Q: What surface does this minibinder cover on its target, the phage gp6-like head-tail connector protein from Neisseriaceae?

The target sequence is: MTWVTLAEAKAMQRIDGDDEDGTVQLLLDGAVAHCLTYLNCPLYATPEELANGDPNGVVFNADIKTAMLLVFGYRYAYREDVVKRPREAERILDKYRKHAGL

The starting binder is: SHDGLPPADRVEAERLDAEIDRLVETLESLFRQNAAAEAAGASEAVLQSILSQISRTMRQVIRKEFRLEEVEQ

This is the structural model for those sequences.
């Protein structure tokens, strides 16, 4: 399942050409994984898939896409510290995040 | 909280935080507009205009987050 395409990520940061595509894809994959881990619940493409799946899940939406692209942008710009917390992306995801064990 | 910063740096950090919050709200709205426009079969010109606004706004958020980090150090 592809939540954010390479083309979308490149457009958002105005990355021209394809010389860095391998690196950009790795940063994008990490950004998506960060957001999925932070959400701590299944992510479904459609309400129908959620209805047939885990009721604790959430349907992909514009907020979650925003968060994924923000995390990607931070990682692309910083390059030096993968543990930096993308505060604004996480504030967006908090609307959907499951706090099991809290 | 920016309470540990010199007063001028605290004012700048608080201003940046507020600007970032407003820009993130704008981003969320723009992505909703894009999804709605795609579902409605909007023209390429309309879609490109929305995407251009998203790209510009997102780069502003990231740039201000960089500046905020500088102020906080």
């Amino acid at each position: 399942m592809t939540w954010v395409t390479l083309a979308e990520a490149k457009a958002m940061q105005r990355i021209d050409g394809d010389d860095e595509d391998g690196t950009v894809q790795l940063l994008l994959d990490g950004a998506v994984a960060h957001c999925l881990t932070y959400l701590n619940c299944p992510l479904y493409a459609t309400p129908e898939e959620l209805a047939n799946g885990d009721p604790n899940g959430v349907v992909f939406n514009a907020d979650i896409k925003t968060a994924m692209l923000l995390v990607f942008g931070y990682r692309y710009a910083y390059r030096e510290d993968v543990v930096k917390r993308p505060r604004e992306a996480e504030r967006i995801l908090d609307k959907y995040r499951k706090h099991a064990g809290l | 909280s920016h309470d540990g910063l010199p007063p001028a740096d605290r004012v700048e950090a608080e201003r940046l935080d507020a600007e970032i919050d407003r820009l993130v709200e704008t981003l969320e709205s723009l992505f909703r507009q894009n999804a709605a426009a795609e579902a409605a079969g909007a023209s390429e010109a309309v879609l490109q205009s929305i995407l251009s606004q998203i790209s510009r706004t997102m780069r502003q958020v990231i740039r201000k987050e960089f500046r905020l980090e500088e102020v906080e150090q």

A: Two binder helices lie across a mostly helical surface, where nonpolar and aromatic side chains are bordered by charged ones. All the structures and binding effects here come from computation, and none is measured in a laboratory.

Q: In the binder's first helix, Ile20 rests against the target's Glu88. Is binding better with arginine in place of Ile20, or not?

A: Not better; it's predicted to be worse. Arginine's placement is uncertain, so the contacts offer no explanation, but a nearby opposite charge evidently doesn't guarantee a gain.

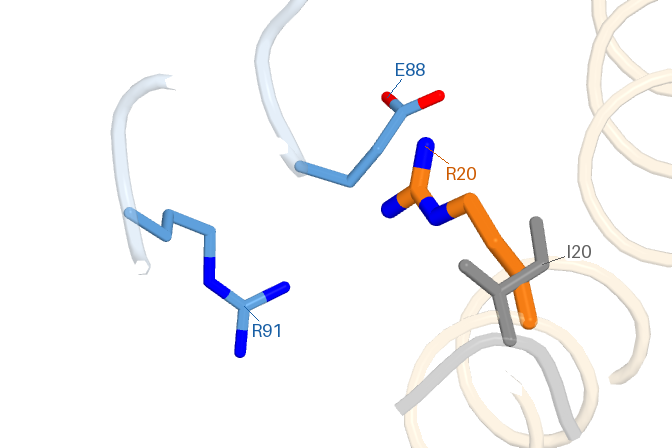
Arginine (orange) in place of Ile20 (gray), with the target's Glu88 and Arg91 in blue. These views use one predicted model apiece and draw its polar contacts as dashes; the discussion ignores those that don't recur across predictions.

Q: Leu68, in the binder's second helix, only grazes the target's Arg87. Would lysine in place of Leu68 be a gain or a loss?

A: A predicted loss. There is no reliable structure for this variant, though repulsion between lysine and that arginine is a possible cause.

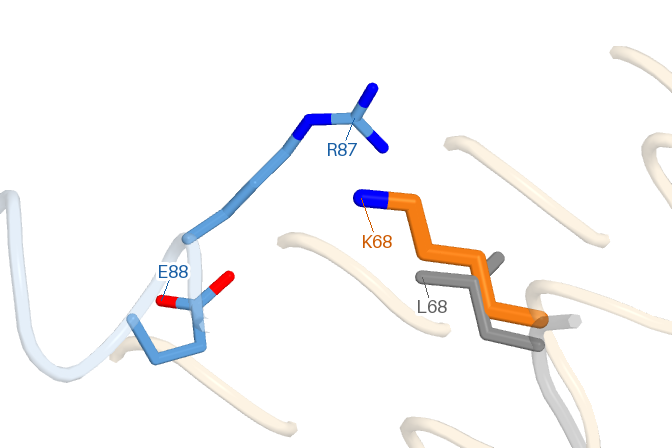
Lysine in place of Leu68, with the target's Arg87 and Glu88.

Q: On the same helix, Phe66 lies against the target's Ala77 and Tyr78. Does glutamate in place of Phe66 reduce affinity?

A: Yes, it sharply reduces predicted affinity. The new contacts are uncertain, but a carboxylate probably pays heavily for giving up water beside a methyl group and an aromatic ring.

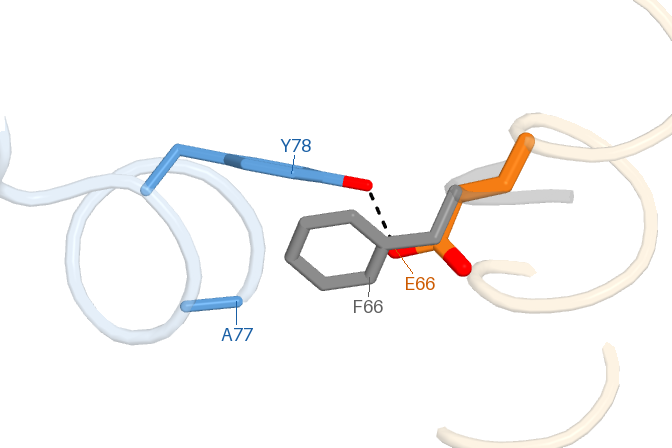
Glutamate in place of Phe66, with the target's Ala77 and Tyr78.

Q: The binder's Arg59, also in the second helix, touches the target's Arg14 despite their like charges. Does glutamine in place of Arg59 compromise binding relative to the running best?

A: Yes, it's expected to. Removing a repulsion sounds helpful, and without a dependable structure the loss remains unexplained.

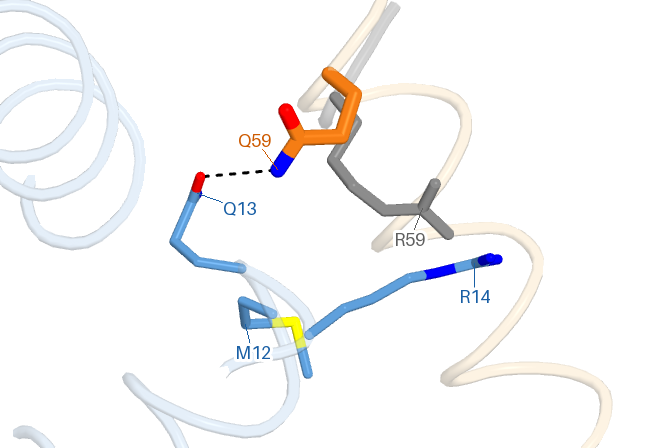
Glutamine in place of Arg59, with the target's Met12, Gln13 and Arg14.

Q: Val24, in the binder's first helix, nestles against the target's Glu88 and Ile92. Should the variant with lysine in place of Val24 be considered a downgrade?

A: Yes, a large predicted downgrade. Where lysine settles is unclear, but a long, charged side chain probably fits badly in a spot that holds a compact, nonpolar one.

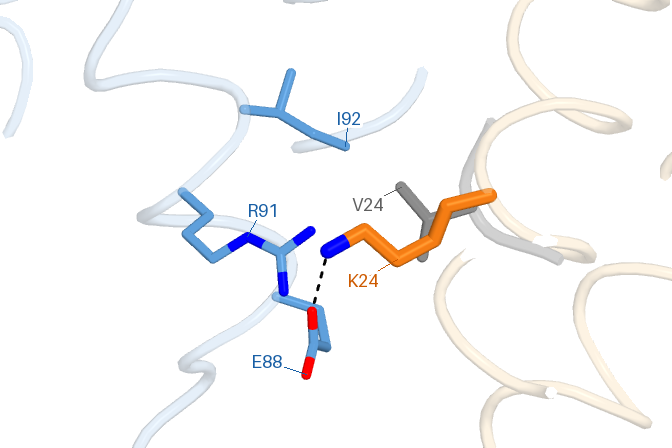
Lysine in place of Val24, with the target's Glu88, Arg91 and Ile92.

Q: Back at the binder's contact with the target's Ala77 and Tyr78, is isoleucine in place of Phe66 likely to strengthen binding?

A: No, it's predicted to be neutral. Isoleucine keeps the tyrosine contact but not the alanine one. Elsewhere, the binder's Met58 reaches the target's Leu70, while the binder's Glu69 loses its salt bridge to the target's Lys84. A ring seems dispensable here.

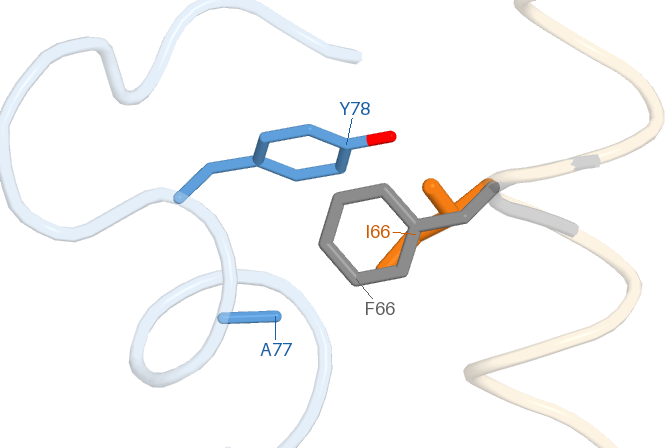
Isoleucine in place of Phe66, with the target's Ala77 and Tyr78.

Q: Against those same target residues, is binding better with the smaller valine in place of Phe66?

A: Not better; about unchanged in the prediction. Valine also touches the target's Tyr78, with the same gain and loss elsewhere as isoleucine. Even a small nonpolar group appears sufficient.

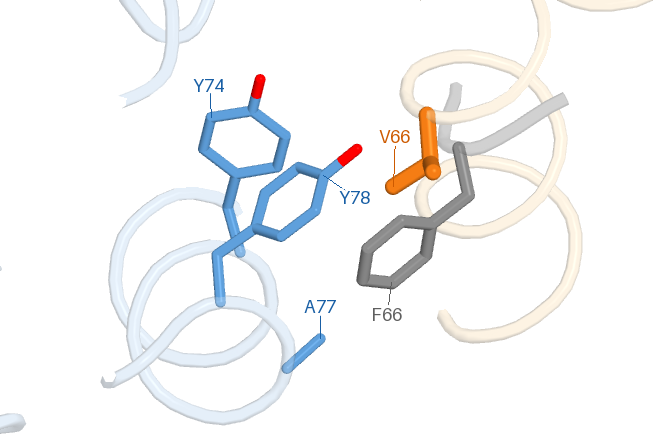
Valine in place of Phe66, with the target's Tyr74, Ala77 and Tyr78.

Q: Would a flexible methionine in place of Phe66 be a gain or a loss on that patch?

A: Neither one, as modelled. Methionine too keeps the target's Tyr78 and gives up its Ala77, suggesting that nonpolar character matters more than shape. The starting design remains the running best.

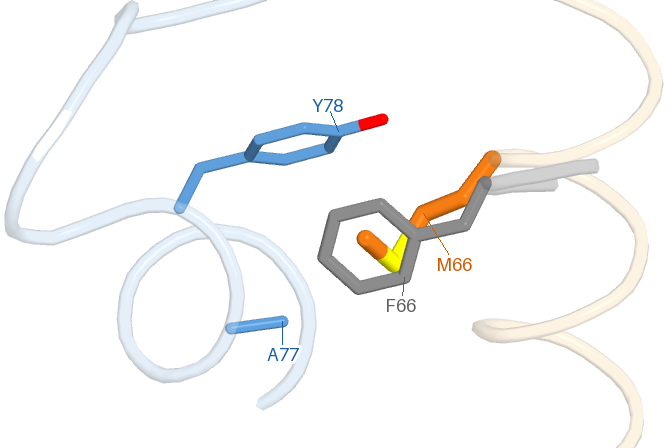
Methionine in place of Phe66, with the target's Ala77 and Tyr78.

Q: Next door, the binder's Glu65 leans on the target's Tyr74, close to the target's Glu88. Does serine in place of Glu65 reduce affinity?

A: No, it raises predicted affinity. Serine keeps the tyrosine contact and hydrogen bonds to the target's Glu88, so the likely benefit is trading repulsion between two acids for an attraction. Among other shifts, the binder's Met58 meets the target's Leu70. This edit is carried forward.

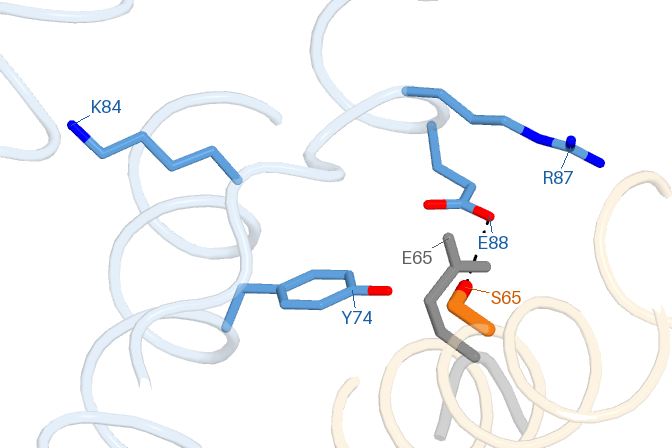
Serine in place of Glu65, with the target's Tyr74 and Glu88.

Q: Phe31, in the binder's first helix, sits on the target's Thr66 and Leu69. Does tryptophan in place of Phe31 compromise binding relative to the running best?

A: No, the prediction roughly matches it. On the target, tryptophan touches Ala62, Lys65 and Leu69 and hydrogen bonds to Thr66. The binder's Asp17 gains a salt bridge, but its Val24 and Leu27 lose some packing, so the changes may cancel. Phenylalanine stays.

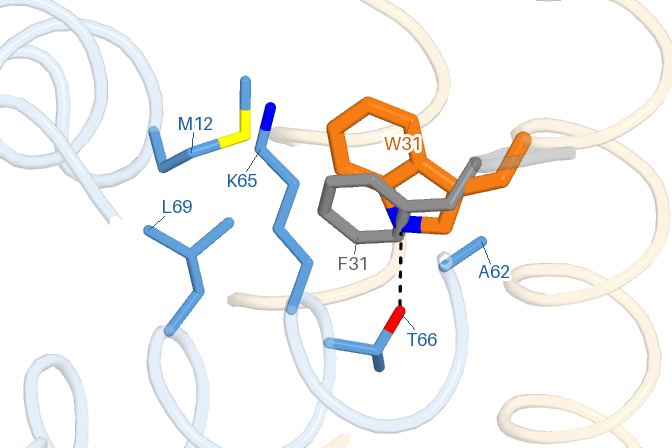
Tryptophan in place of Phe31, with the target's Ala62, Lys65, Thr66 and Leu69.

Q: Ser55, in the binder's second helix, touches the target's Met12 and hydrogen bonds to the target backbone at Ala11 and Met12. Is the variant with arginine in place of Ser55 a downgrade?

A: No, a large predicted upgrade, and it becomes the running best. Arginine keeps the backbone bond to the target's Ala11 and lies along its Met12 and Arg14. The binder's Phe31 and Leu51 now meet that methionine, while the binder's Met58 leaves it. Better packing around the methionine may outweigh having two positive charges close together.

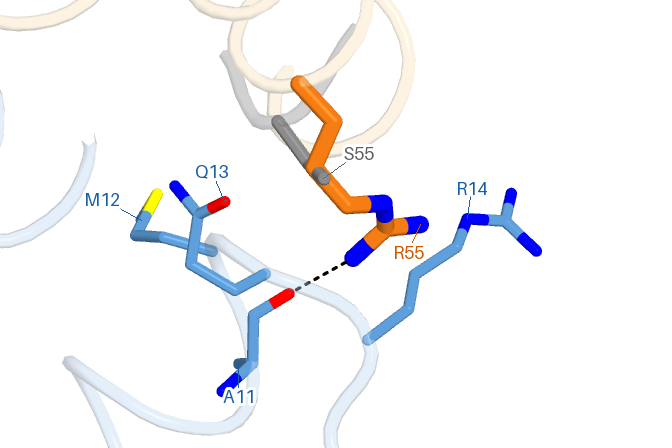
Arginine in place of Ser55, with the target's Ala11, Met12 and Arg14.

Q: The binder's Arg32, in the first helix, forms a salt bridge with the target's Asp63, touches its Ala62 and sits near its Lys95. Is tyrosine in place of Arg32 likely to strengthen binding?

A: No, it's predicted to weaken it greatly. Tyrosine touches the target's Ala62 and Asp63 but has no charge to pair with the acid, which is probably the main cost. The binder's Phe31 also loses contact with the target's Met12.

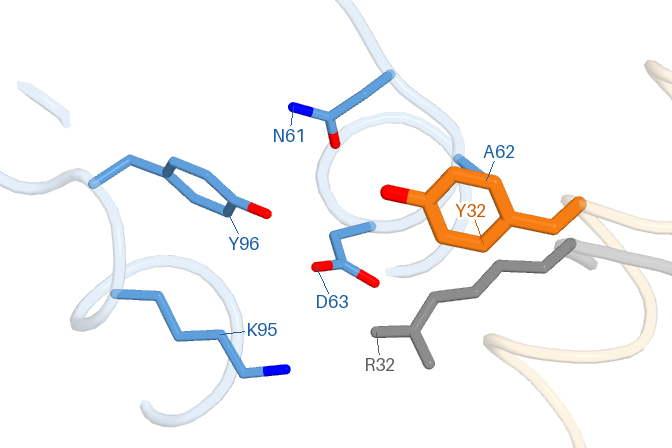
Tyrosine in place of Arg32, with the target's Ala62, Asp63 and Lys95.

Q: At that same salt bridge, is binding better with glutamine in place of Arg32, or not?

A: It's computed to be far worse. Glutamine merely brushes the target's Ala62, and the binder's Phe31 and Leu51 both lose the target's Met12. Polarity alone seems no substitute for the positive charge.

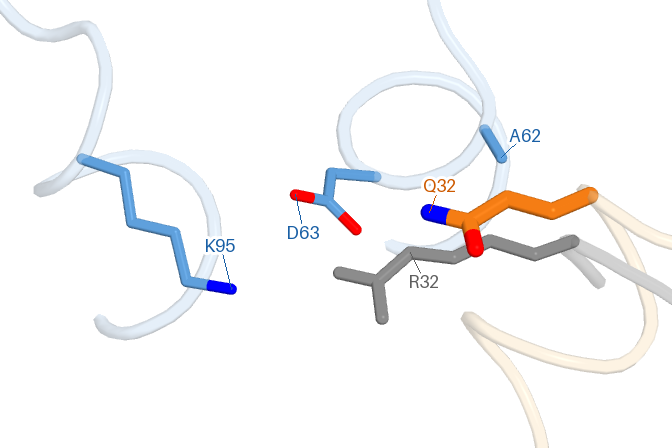
Glutamine in place of Arg32, with the target's Ala62, Asp63 and Lys95.

Q: In the running best, the binder's Phe31 spans the target's Met12, Thr66 and Leu69. Would isoleucine in place of Phe31 be a gain or a loss?

A: A loss, by the prediction. On the target, isoleucine keeps Met12 but exchanges Thr66 and Leu69 for Ala62 and Lys65. A short, branched side chain probably cannot fill the space as a ring does.

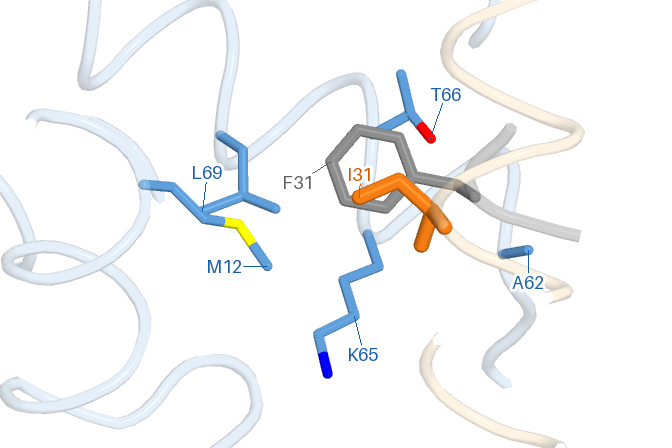
Isoleucine in place of Phe31, with the target's Met12, Ala62, Lys65, Thr66 and Leu69.

Q: On that same patch, does leucine in place of Phe31 reduce affinity?

A: Yes, computed affinity falls steeply. Leucine keeps the target's Thr66 and Leu69 but misses its Met12. This again suggests a need for a broad aromatic face, though the contacts don't explain why leucine fares worse than isoleucine.

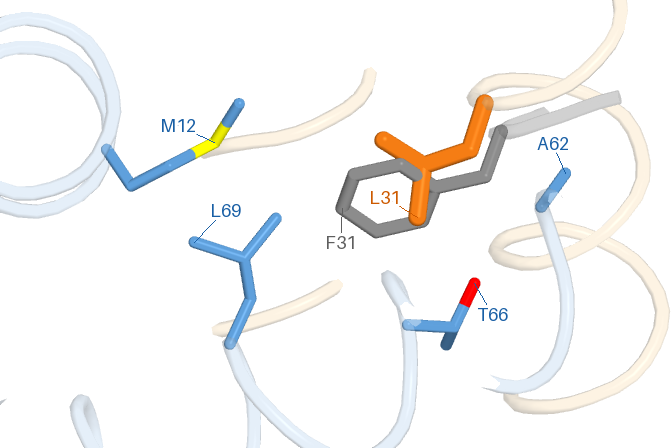
Leucine in place of Phe31, with the target's Met12, Thr66 and Leu69.

Q: Ile62, in the binder's second helix, covers the target's Gly73, Tyr74 and Tyr78. Does asparagine in place of Ile62 compromise binding?

A: Yes, it compromises modelled binding. Asparagine hardly reaches those residues. Glycine leaves room beside the tyrosines, and a nonpolar side chain likely fills it better than a small amide.

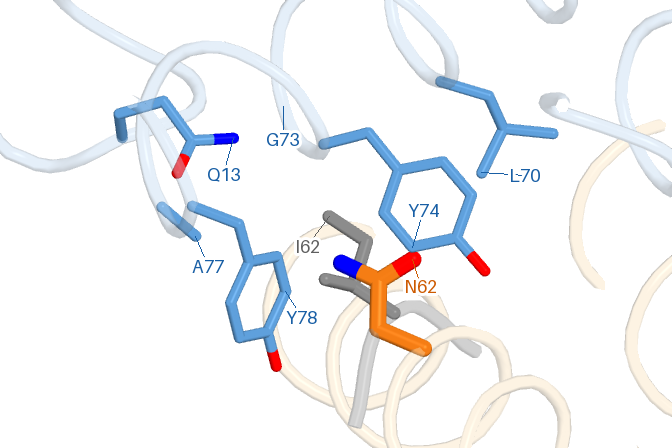
Asparagine in place of Ile62, with the target's Gly73, Tyr74 and Tyr78.

Q: Glu28, in the binder's first helix, touches the target's Ile92 and forms a salt bridge with its Lys95, but lies near its Asp63. Should the variant with leucine in place of Glu28 count as a downgrade?

A: No, a predicted upgrade, and the edit is kept. Leucine fits against the target's Asp63, Thr66 and Ile92. Added packing and relief from repulsion between acids probably more than repay the lost salt bridge.

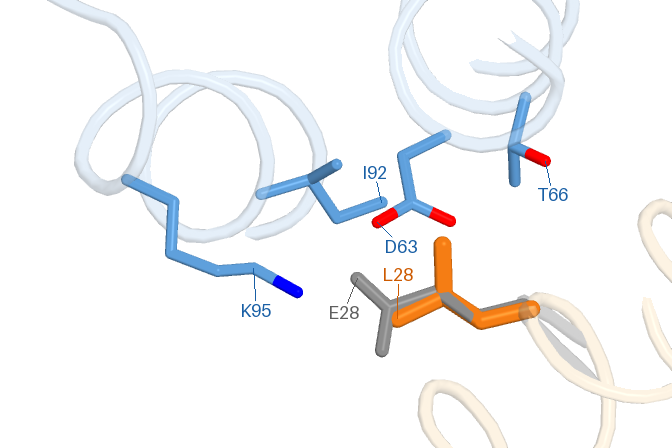
Leucine in place of Glu28, with the target's Asp63, Thr66, Ile92 and Lys95.

Q: The binder's Phe31 still contacts the target's Met12, Thr66 and Leu69. Is arginine in place of Phe31 likely to strengthen binding?

A: No, much weaker binding is expected. Arginine retains only the threonine contact and brings its charge near the target's Lys65. Lost nonpolar contact and repulsion probably both hurt, despite extra packing by the binder's Met58.

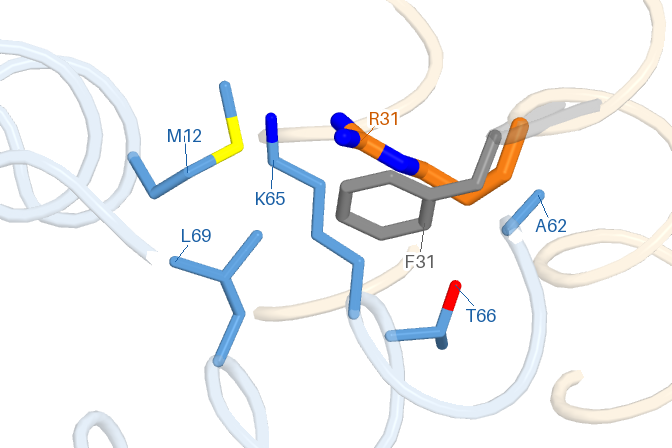
Arginine in place of Phe31, with the target's Met12, Lys65, Thr66 and Leu69.

Q: Which design comes out best overall?

A: The one with serine in place of Glu65, arginine in place of Ser55 and leucine in place of Glu28. It is predicted to bind far better than the start, with a confidently modelled interface.

Its sequence is: SHDGLPPADRVEAERLDAEIDRLVETLLSLFRQNAAAEAAGASEAVLQSILSQIRRTMRQVIRKSFRLEEVEQ

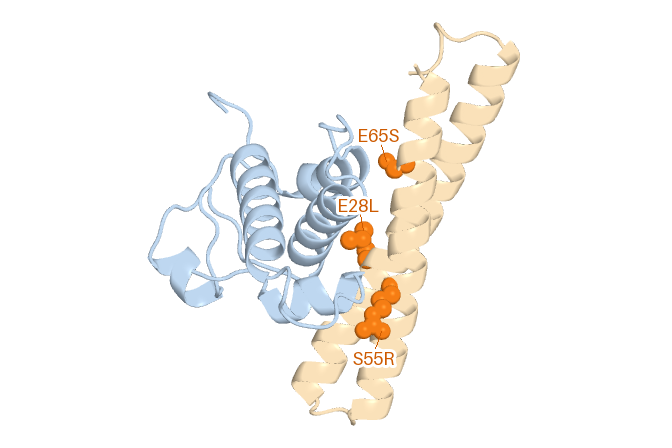
The whole final complex, with the target pale blue, the binder pale orange and side chains that differ from the start as orange spheres.

Q: What does this target want from a binder?

A: The predictions favor a nonpolar center. On the binder's first helix, that means a compact residue such as valine at 24 and leucine at 28, both against the target's Ile92, plus an aromatic ring at 31. On the second, they favor isoleucine at 62 and a nonpolar side chain at 66, where size matters little, both against the target's Tyr78.

Around that center, they favor a small, neutral hydrogen bond donor at binder position 65, facing the target's Glu88. They also favor arginine at binder position 32, paired with the target's Asp63, and at 55 and 59, even with the target's Arg14 nearby.

On the binder, they argue against acids at 28 and 65, which face target acids, and against arginine at 20 or 31, lysine at 24 or 68, and glutamate at 66. They also disfavor a small amide at 62, an aliphatic side chain at 31, and giving up the salt bridge at 32.